The target, a polymerase beta nucleotidyltransferase domain-containing protein from Ignavibacteriota: MQNKALNIINEINKVLEETYSDFKGIYFFGSQSKNINPIESDYDLALIFSRKIDRKFKNEIIDLIYGFDLKYEVVLDVKIFSESEIKNPITPFRRKIKNEGFFYGV

The starting binder, an antibody Fv: VH: EVQLVESGGGLVQPGGSLRLSCAASGFSVNNYLIHWVRQAPGKGLEWVASINKRVSFTSYADSVKGRFTISADTSKNTAYLQMNSLRAEDTAVYYCARPVAKADSSSGYYYRGIVYWGQGTLVTVSS VL: DIQMTQSPSSLSASVGDRVTITCRASQSNIRSLAWYQQKPGKAPKLLIYSDDILESGVPSRFSGSRSGTDFTLTISSLQPEDFATYYCQQRSLRRYTFGQGTKVEIK

Predicted starting complex, target first:
Amino acid sequence: MQNKALNIINEINKVLEETYSDFKGIYFFGSQSKNINPIESDYDLALIFSRKIDRKFKNEIIDLIYGFDLKYEVVLDVKIFSESEIKNPITPFRRKIKNEGFFYGV
Amino acid sequence: EVQLVESGGGLVQPGGSLRLSCAASGFSVNNYLIHWVRQAPGKGLEWVASINKRVSFTSYADSVKGRFTISADTSKNTAYLQMNSLRAEDTAVYYCARPVAKADSSSGYYYRGIVYWGQGTLVTVSS
Amino acid sequence: DIQMTQSPSSLSASVGDRVTITCRASQSNIRSLAWYQQKPGKAPKLLIYSDDILESGVPSRFSGSRSGTDFTLTISSLQPEDFATYYCQQRSLRRYTFGQGTKVEIK
Repeated sequence: MQNKALNIINEINKVLEETYSDFKGIYFFGSQSKNINPIESDYDLALIFSRKIDRKFKNEIIDLIYGFDLKYEVVLDVKIFSESEIKNPITPFRRKIKNEGFFYGV
Repeated sequence: EVQLVESGGGLVQPGGSLRLSCAASGFSVNNYLIHWVRQAPGKGLEWVASINKRVSFTSYADSVKGRFTISADTSKNTAYLQMNSLRAEDTAVYYCARPVAKADSSSGYYYRGIVYWGQGTLVTVSS
Repeated sequence: DIQMTQSPSSLSASVGDRVTITCRASQSNIRSLAWYQQKPGKAPKLLIYSDDILESGVPSRFSGSRSGTDFTLTISSLQPEDFATYYCQQRSLRRYTFGQGTKVEIK
């Protein structure tokens, strides 16, 4: 379970680092990151880039990440944020990610 | 701009082999899921196989598992379907196809239908 | 693989009619369902994905819904260009299954 999540995170980190020079890393958060409520196979990930994040870029990333959903038979709940958005978390949701998530940098 | 062009169809005897090609343009086959979907004459659509080369993912329908192999060559930007031990029931138009993801603003979870389809290539397995 | 049973297999309808097509999954672990329209000699065209979301450029007379393992495509007022064969397609884990199709013909 946790090893499966780490394998997925490590592969995503490698792919995104190779593809995007401004990729910074992944927050793994939610109940699965703490192994509290593993009822579903879903993992919550926040992917961090230094660029401003628009809809077109989100679509591109979601298409790329979909391969991992299929490979690992899981549902990945993927958020995409800029570095500034997570450094200055103005919503409760962003604060949860920053404060409770585990960060795997590149 | 995104295009998929199938080739390699033809007439083949039962037990024979054939390799289909799906030449892609407008995107890299390495980065996206590619499907093969077939349609027998007068029949419905049947998913055959899928590949995502970047993550080393392949999947096959039970009807072709062990006989068909999906692959991709990034340098040629082409996906392939190697079909061995062909049977009459493999007679169909074979499409290659690519699904498209549309971003959910804050969720990465959702599934996409298949937006891009090639024109199809006919495979006939007959004595 | 999960079986998808479409009903009816064919129907006759007039322009302006409300048409309903149903797909039923053999298992409850369906993640999402898509609907396609196919005209003779053409590749399928995506109409609806994620059960009920219209693909870009698809007229609003098309709608989708889900209740458990039952999925429904509705055409609220049939138009001449809607005479075609319709397929549902499910994705559950890593498998894809199409329904057998529903042919919509002019009455």

The site centers on a target helix where hydrophobic Ile62, Leu64, Tyr66 and Leu70 lie among charged residues such as Asp63 and Lys71. Target Val15, Thr19, Glu73 and Val75 flank it. Binder residues are labeled heavy-chain or light-chain and numbered sequentially along each chain.

All structures and binding effects here are computational predictions, with no experimental measurements behind them. Each step mutates the template, the best design so far.

## Step 1: heavy-chain 52 and 112

Glutamine goes in place of heavy-chain Asn52, which grazes target Gly67, and phenylalanine in place of heavy-chain Arg112, which has no lasting target contact. The pair is predicted to be strongly advantageous and becomes the template.

The glutamine hydrogen-bonds to the backbone of target Leu64 and Gly67, the phenylalanine lies against target Ile62 and Tyr66, and heavy-chain Asn31 gains contact with target Leu64. Longer polar reach and added hydrophobic burial may both contribute.

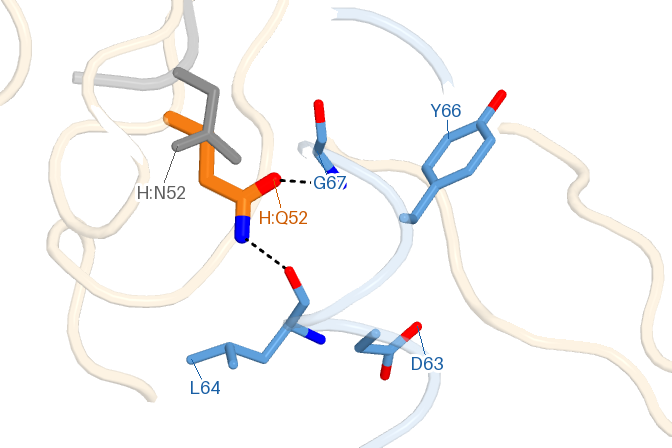
Glutamine (orange) in place of heavy-chain Asn52 (gray), with target Asp63, Leu64, Tyr66 and Gly67 (blue). Here and below, any dashes link polar atoms that lie close in one sampled model; the discussion ignores those that don't recur across predictions.

## Step 2: heavy-chain 32, light-chain 31 and 91

This step puts aspartate in place of heavy-chain Tyr32, which rests on target Asp63, and lysine in place of both light-chain Arg31, which contacts target Val75, and light-chain Arg91, which hydrogen-bonds to target Tyr66. The set is computed to be unfavorable and is dropped.

The lysines keep those neighbors, but the hydrogen bond disappears, and the aspartate sits near target Asp63. Repulsion between the acids is a plausible cost.

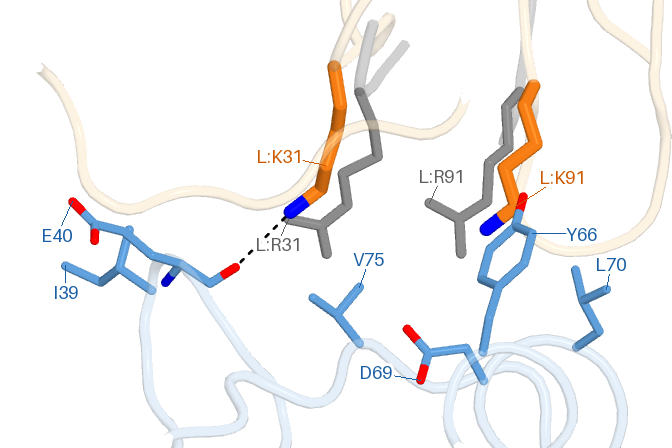
Lysines in place of light-chain Arg31 and Arg91, with target Tyr66, Leu70 and Val75.

## Step 3: heavy-chain 31

Leucine goes in place of heavy-chain Asn31, which contacts target Leu64. This mutation is predicted to be advantageous and is kept.

The leucine only brushes target Thr19 and Leu64, so contacts explain little. A nonpolar side chain may simply suit these surroundings.

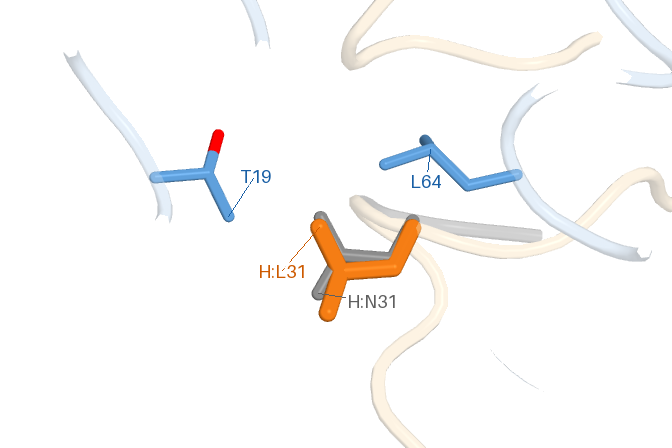
Leucine in place of heavy-chain Asn31, with target Thr19 and Leu64.

## Step 4: heavy-chain 54 and 101

Heavy-chain Arg54 touches target Leu64, hydrogen-bonds to target Val15 and Thr19, and forms a salt bridge with target Glu18. Heavy-chain Ala101 touches target Ile62 and makes a backbone hydrogen bond to target Asp63. With alanine in place of the former and serine in place of the latter, the change is computed to be favorable, and both mutations carry forward.

The new alanine makes only faint contact, while the serine adds a side-chain hydrogen bond to target Asp63. Heavy-chain Leu31 also settles against target Leu64. These gains may outweigh the lost arginine contacts.

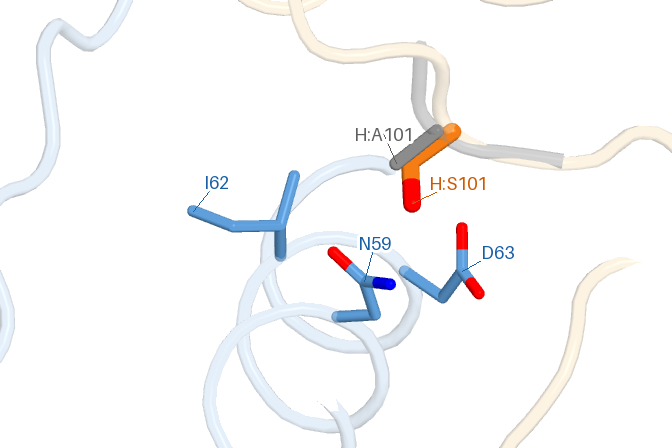
Serine in place of heavy-chain Ala101, with target Asn59, Ile62 and Asp63.

## Step 5: heavy-chain 57, light-chain 91

Threonine goes in place of heavy-chain Phe57, which covers target Leu70 and Lys71, and isoleucine in place of light-chain Arg91, which engages target Tyr66 and Leu70. The pair is predicted to be tolerated, without gain, so the template stands.

The threonine retains only target Lys71 and the isoleucine only target Leu70. Heavy-chain Leu33 and Gln52 lose contacts too, leaving the neutral result unexplained.

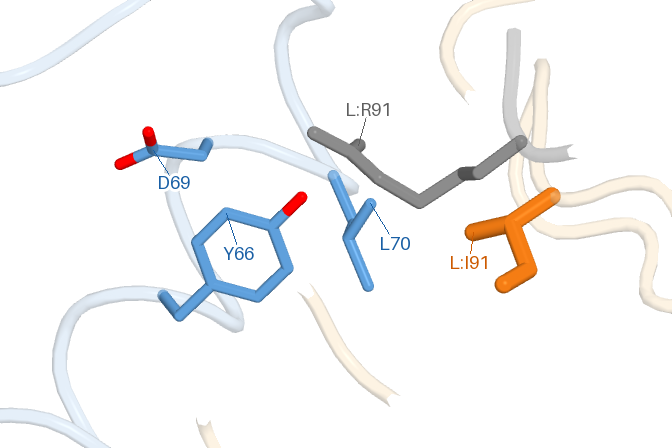
Isoleucine in place of light-chain Arg91, with target Tyr66, Asp69 and Leu70.

## Step 6: heavy-chain 99

Threonine in place of heavy-chain Pro99, which skims target Tyr66, is computed to be neutral and is not adopted.

The threonine meets that tyrosine more fully, but light-chain Tyr96 leaves target Leu70. The two effects may cancel.

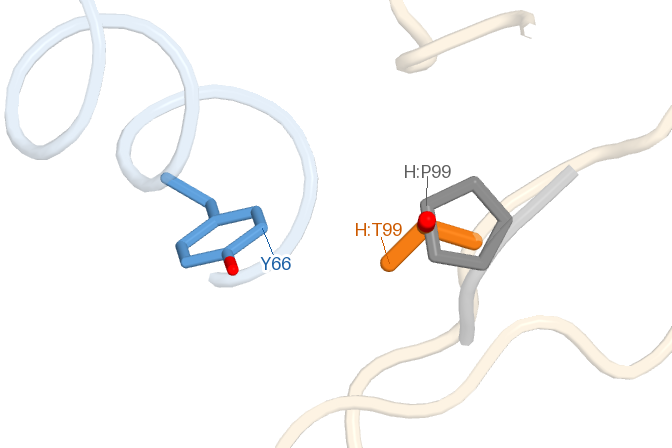
Threonine in place of heavy-chain Pro99, with target Tyr66.

## Step 7: heavy-chain 54, 101 and 110

Aspartate goes in place of both heavy-chain Ala54, near target Val15 and Leu64, and heavy-chain Ser101, hydrogen-bonded to target Asp63. Threonine goes in place of heavy-chain Tyr110, which leans on target Ile62. The combination is predicted to be severely damaging and is discarded.

The binder cannot be placed reliably, so its new contacts are unknown. Putting acids beside hydrophobic and acidic surfaces could be responsible, as could removing the aromatic ring.

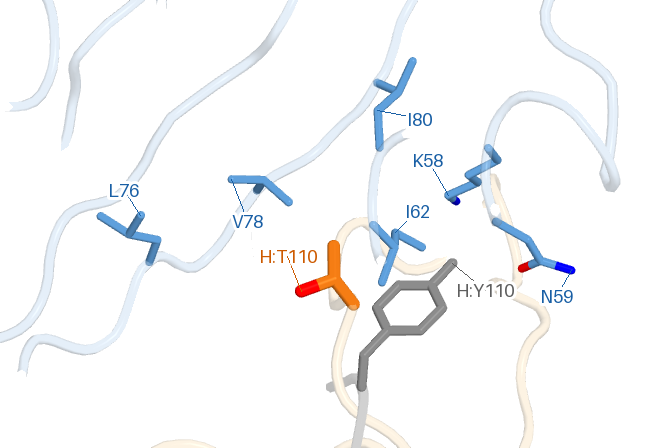
Threonine in place of heavy-chain Tyr110, with target Lys58, Asn59 and Ile62.

## Step 8: heavy-chain 56 and 112, light-chain 31

The mutations are arginine in place of heavy-chain Ser56, which grazes target Lys71; leucine in place of heavy-chain Phe112, on target Ile62 and Tyr66; and glycine in place of light-chain Arg31, on target Val75. Together they are predicted to be tolerated, and the template is unchanged.

The new arginine remains peripheral, the leucine keeps only target Tyr66, and the glycine makes no stable contact. Heavy-chain Arg98 loses its salt bridge to target Asp63, and light-chain packing around target Leu70 thins. The contacts do not show why this costs so little.

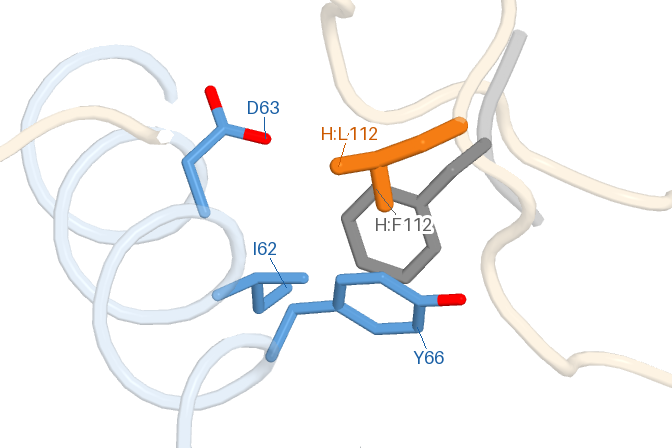
Leucine in place of heavy-chain Phe112, with target Ile62, Asp63 and Tyr66.

## Step 9: heavy-chain 54 and 57

Valine goes in place of heavy-chain Ala54, lightly touching target Val15 and Leu64, and isoleucine in place of heavy-chain Phe57, on target Leu70 and Lys71. This pair is computed to be highly unfavorable and is dropped.

The valine meets target Val15 and the isoleucine keeps the ring's partners. However, heavy-chain Phe112 loses target Ile62 and light-chain Tyr96 loses target Leu70, suggesting that the branched side chains disturb the wider fit.

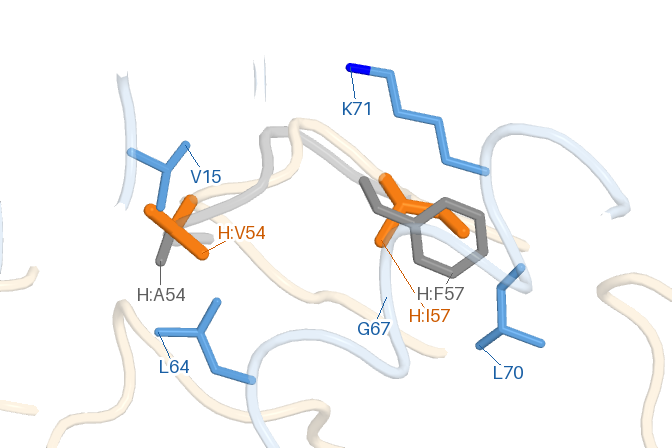
Valine and isoleucine in place of heavy-chain Ala54 and Phe57, with target Val15, Leu64, Leu70 and Lys71.

## Step 10: heavy-chain 31 and 98

Tyrosine goes in place of both heavy-chain Leu31, against target Thr19 and Leu64, and heavy-chain Arg98, salt-bridged to target Asp63. The template stays, as the change is predicted to be very damaging.

The first tyrosine keeps the leucine's partners, while the second scarcely reaches target Asp63. Heavy-chain Gln52 also loses a hydrogen bond to that aspartate's backbone. Since step 8 tolerates losing the salt bridge, poorly accommodated rings may matter more.

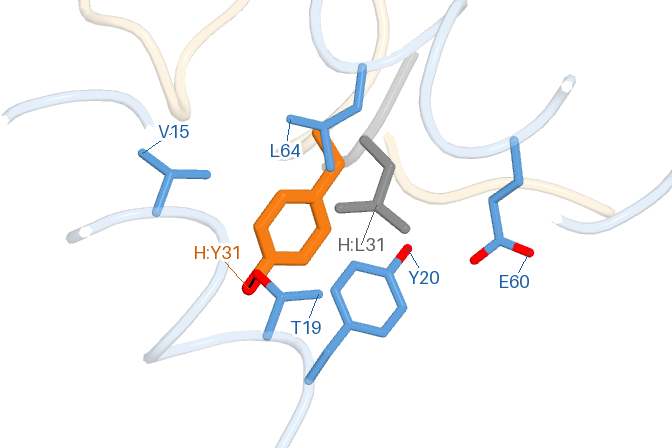
Tyrosine in place of heavy-chain Leu31, with target Thr19, Tyr20 and Leu64.

## Step 11: heavy-chain 100, light-chain 93 and 96

This step puts phenylalanine in place of heavy-chain Val100, which brushes target Asp63; glycine in place of light-chain Leu93, on target Glu73; and tryptophan in place of light-chain Tyr96, on target Leu70. The set is computed to be favorable and joins the template.

The phenylalanine reaches target Asn59, the tryptophan keeps target Leu70, and the glycine makes only glancing contacts. Larger aromatic surfaces may help, although no mutation is isolated. Heavy-chain Arg98 again loses its salt bridge.

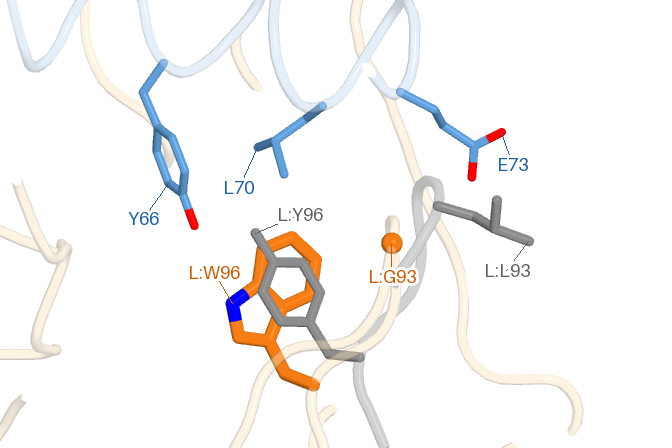
Glycine and tryptophan in place of light-chain Leu93 and Tyr96, with target Tyr66, Leu70 and Glu73.

## Step 12: light-chain 91

Light-chain Arg91 lies against target Tyr66 and Leu70 and hydrogen-bonds to the tyrosine. Phenylalanine in its place is predicted to be damaging and is not kept.

The ring retains both neighbors without the hydrogen bond, and heavy-chain Phe112 loses target Ile62. Isoleucine also lacks that bond in the tolerated step 5, so the ring's shape may contribute.

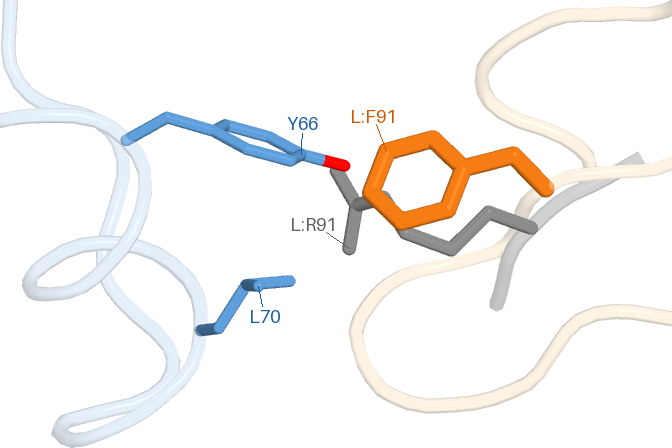
Phenylalanine in place of light-chain Arg91, with target Tyr66 and Leu70.

## Step 13: heavy-chain 32, light-chain 94

Arginine goes in place of heavy-chain Tyr32, on target Glu60 and Asp63, and phenylalanine in place of light-chain Arg94, which pairs with target Glu73 and hydrogen-bonds to the backbone of target Leu70 and Lys71. The result is computed to be strongly unfavorable, leaving the template as it is.

The new arginine forms a salt bridge with target Glu60, but the phenylalanine merely rests against target Glu73. Losing the polar network at the helix end probably outweighs the new bridge.

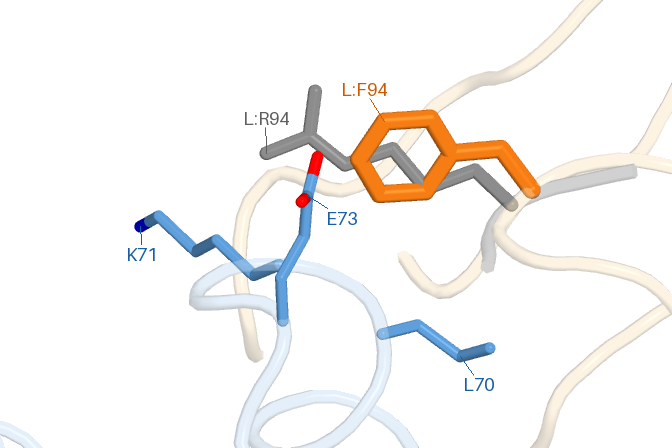
Phenylalanine in place of light-chain Arg94, with target Leu70, Lys71 and Glu73.

## Step 14: heavy-chain 31 and 101, light-chain 31

The mutations are asparagine in place of heavy-chain Leu31, on target Thr19 and Leu64; aspartate in place of heavy-chain Ser101, hydrogen-bonded to target Asp63; and isoleucine in place of light-chain Arg31, on target Val75. They are predicted to be severely damaging and are discarded.

The asparagine hydrogen-bonds to target Tyr20 and Glu60, the isoleucine finds no steady partner, and the aspartate lies near target Asp63. The binder shifts and several heavy-chain aromatic contacts disappear, plausibly through charge repulsion.

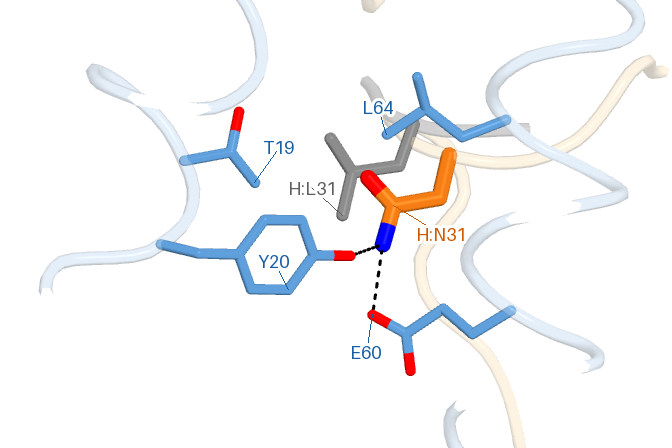
Asparagine in place of heavy-chain Leu31, with target Thr19, Tyr20, Glu60 and Leu64.

## Step 15: heavy-chain 52 and 101, light-chain 94

Alanine goes in place of heavy-chain Gln52, hydrogen-bonded to the target helix backbone; phenylalanine in place of heavy-chain Ser101, hydrogen-bonded to target Asp63; and histidine in place of light-chain Arg94, paired with target Glu73. This set is computed to be highly unfavorable and is dropped.

The phenylalanine contacts target Ile62, Asp63 and Tyr66, but the alanine and histidine hardly reach the target, and the binder moves. Added packing apparently cannot replace the lost polar interactions.

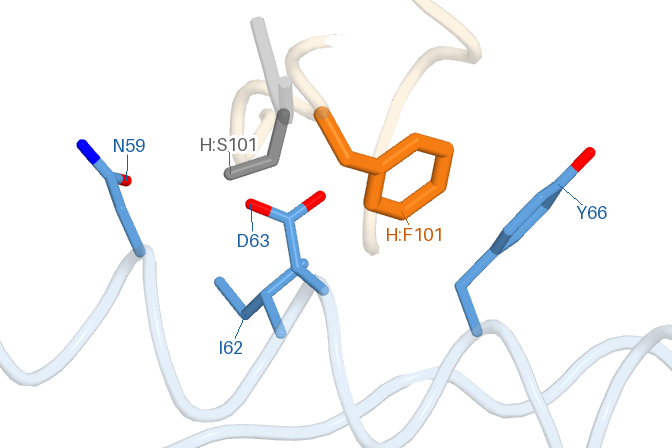
Phenylalanine in place of heavy-chain Ser101, with target Ile62, Asp63 and Tyr66.

## The resulting design

The best design comes from step 11 and is predicted to be strongly advantageous over the start: VH: EVQLVESGGGLVQPGGSLRLSCAASGFSVNLYLIHWVRQAPGKGLEWVASIQKAVSFTSYADSVKGRFTISADTSKNTAYLQMNSLRAEDTAVYYCARPFSKADSSSGYYYFGIVYWGQGTLVTVSS VL: DIQMTQSPSSLSASVGDRVTITCRASQSNIRSLAWYQQKPGKAPKLLIYSDDILESGVPSRFSGSRSGTDFTLTISSLQPEDFATYYCQQRSGRRWTFGQGTKVEIK

It carries heavy-chain Leu31, Gln52, Ala54, Phe100, Ser101 and Phe112, plus light-chain Gly93 and Trp96.

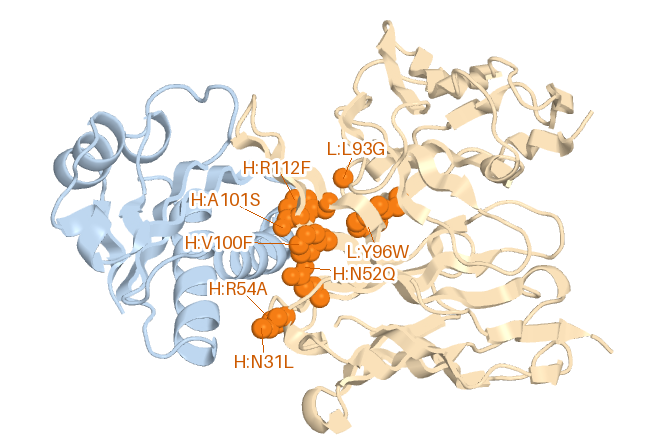
The final complex, with the target pale blue, the binder pale orange and side chains that differ from the start as orange spheres.

## What this target wants

The predictions favor hydrophobic cover along the target helix: heavy-chain Leu31 at target Leu64, heavy-chain Tyr110 and Phe112 around target Ile62, heavy-chain Phe100 at target Asn59, and light-chain Trp96 at target Leu70. They also favor hydrogen-bond donors with suitable reach: heavy-chain Gln52 for the helix backbone, heavy-chain Ser101 for target Asp63, and light-chain Arg91 and Arg94 for target Tyr66 and Glu73, respectively. Among the gains, only heavy-chain Leu31 is tested alone.

The predictions disfavor phenylalanine at light-chain 91, along with combinations that put acids near target Asp63, place beta-branched residues at both heavy-chain 54 and 57, put tyrosines at both heavy-chain 31 and 98, or remove the polar contacts of heavy-chain Gln52 and light-chain Arg94.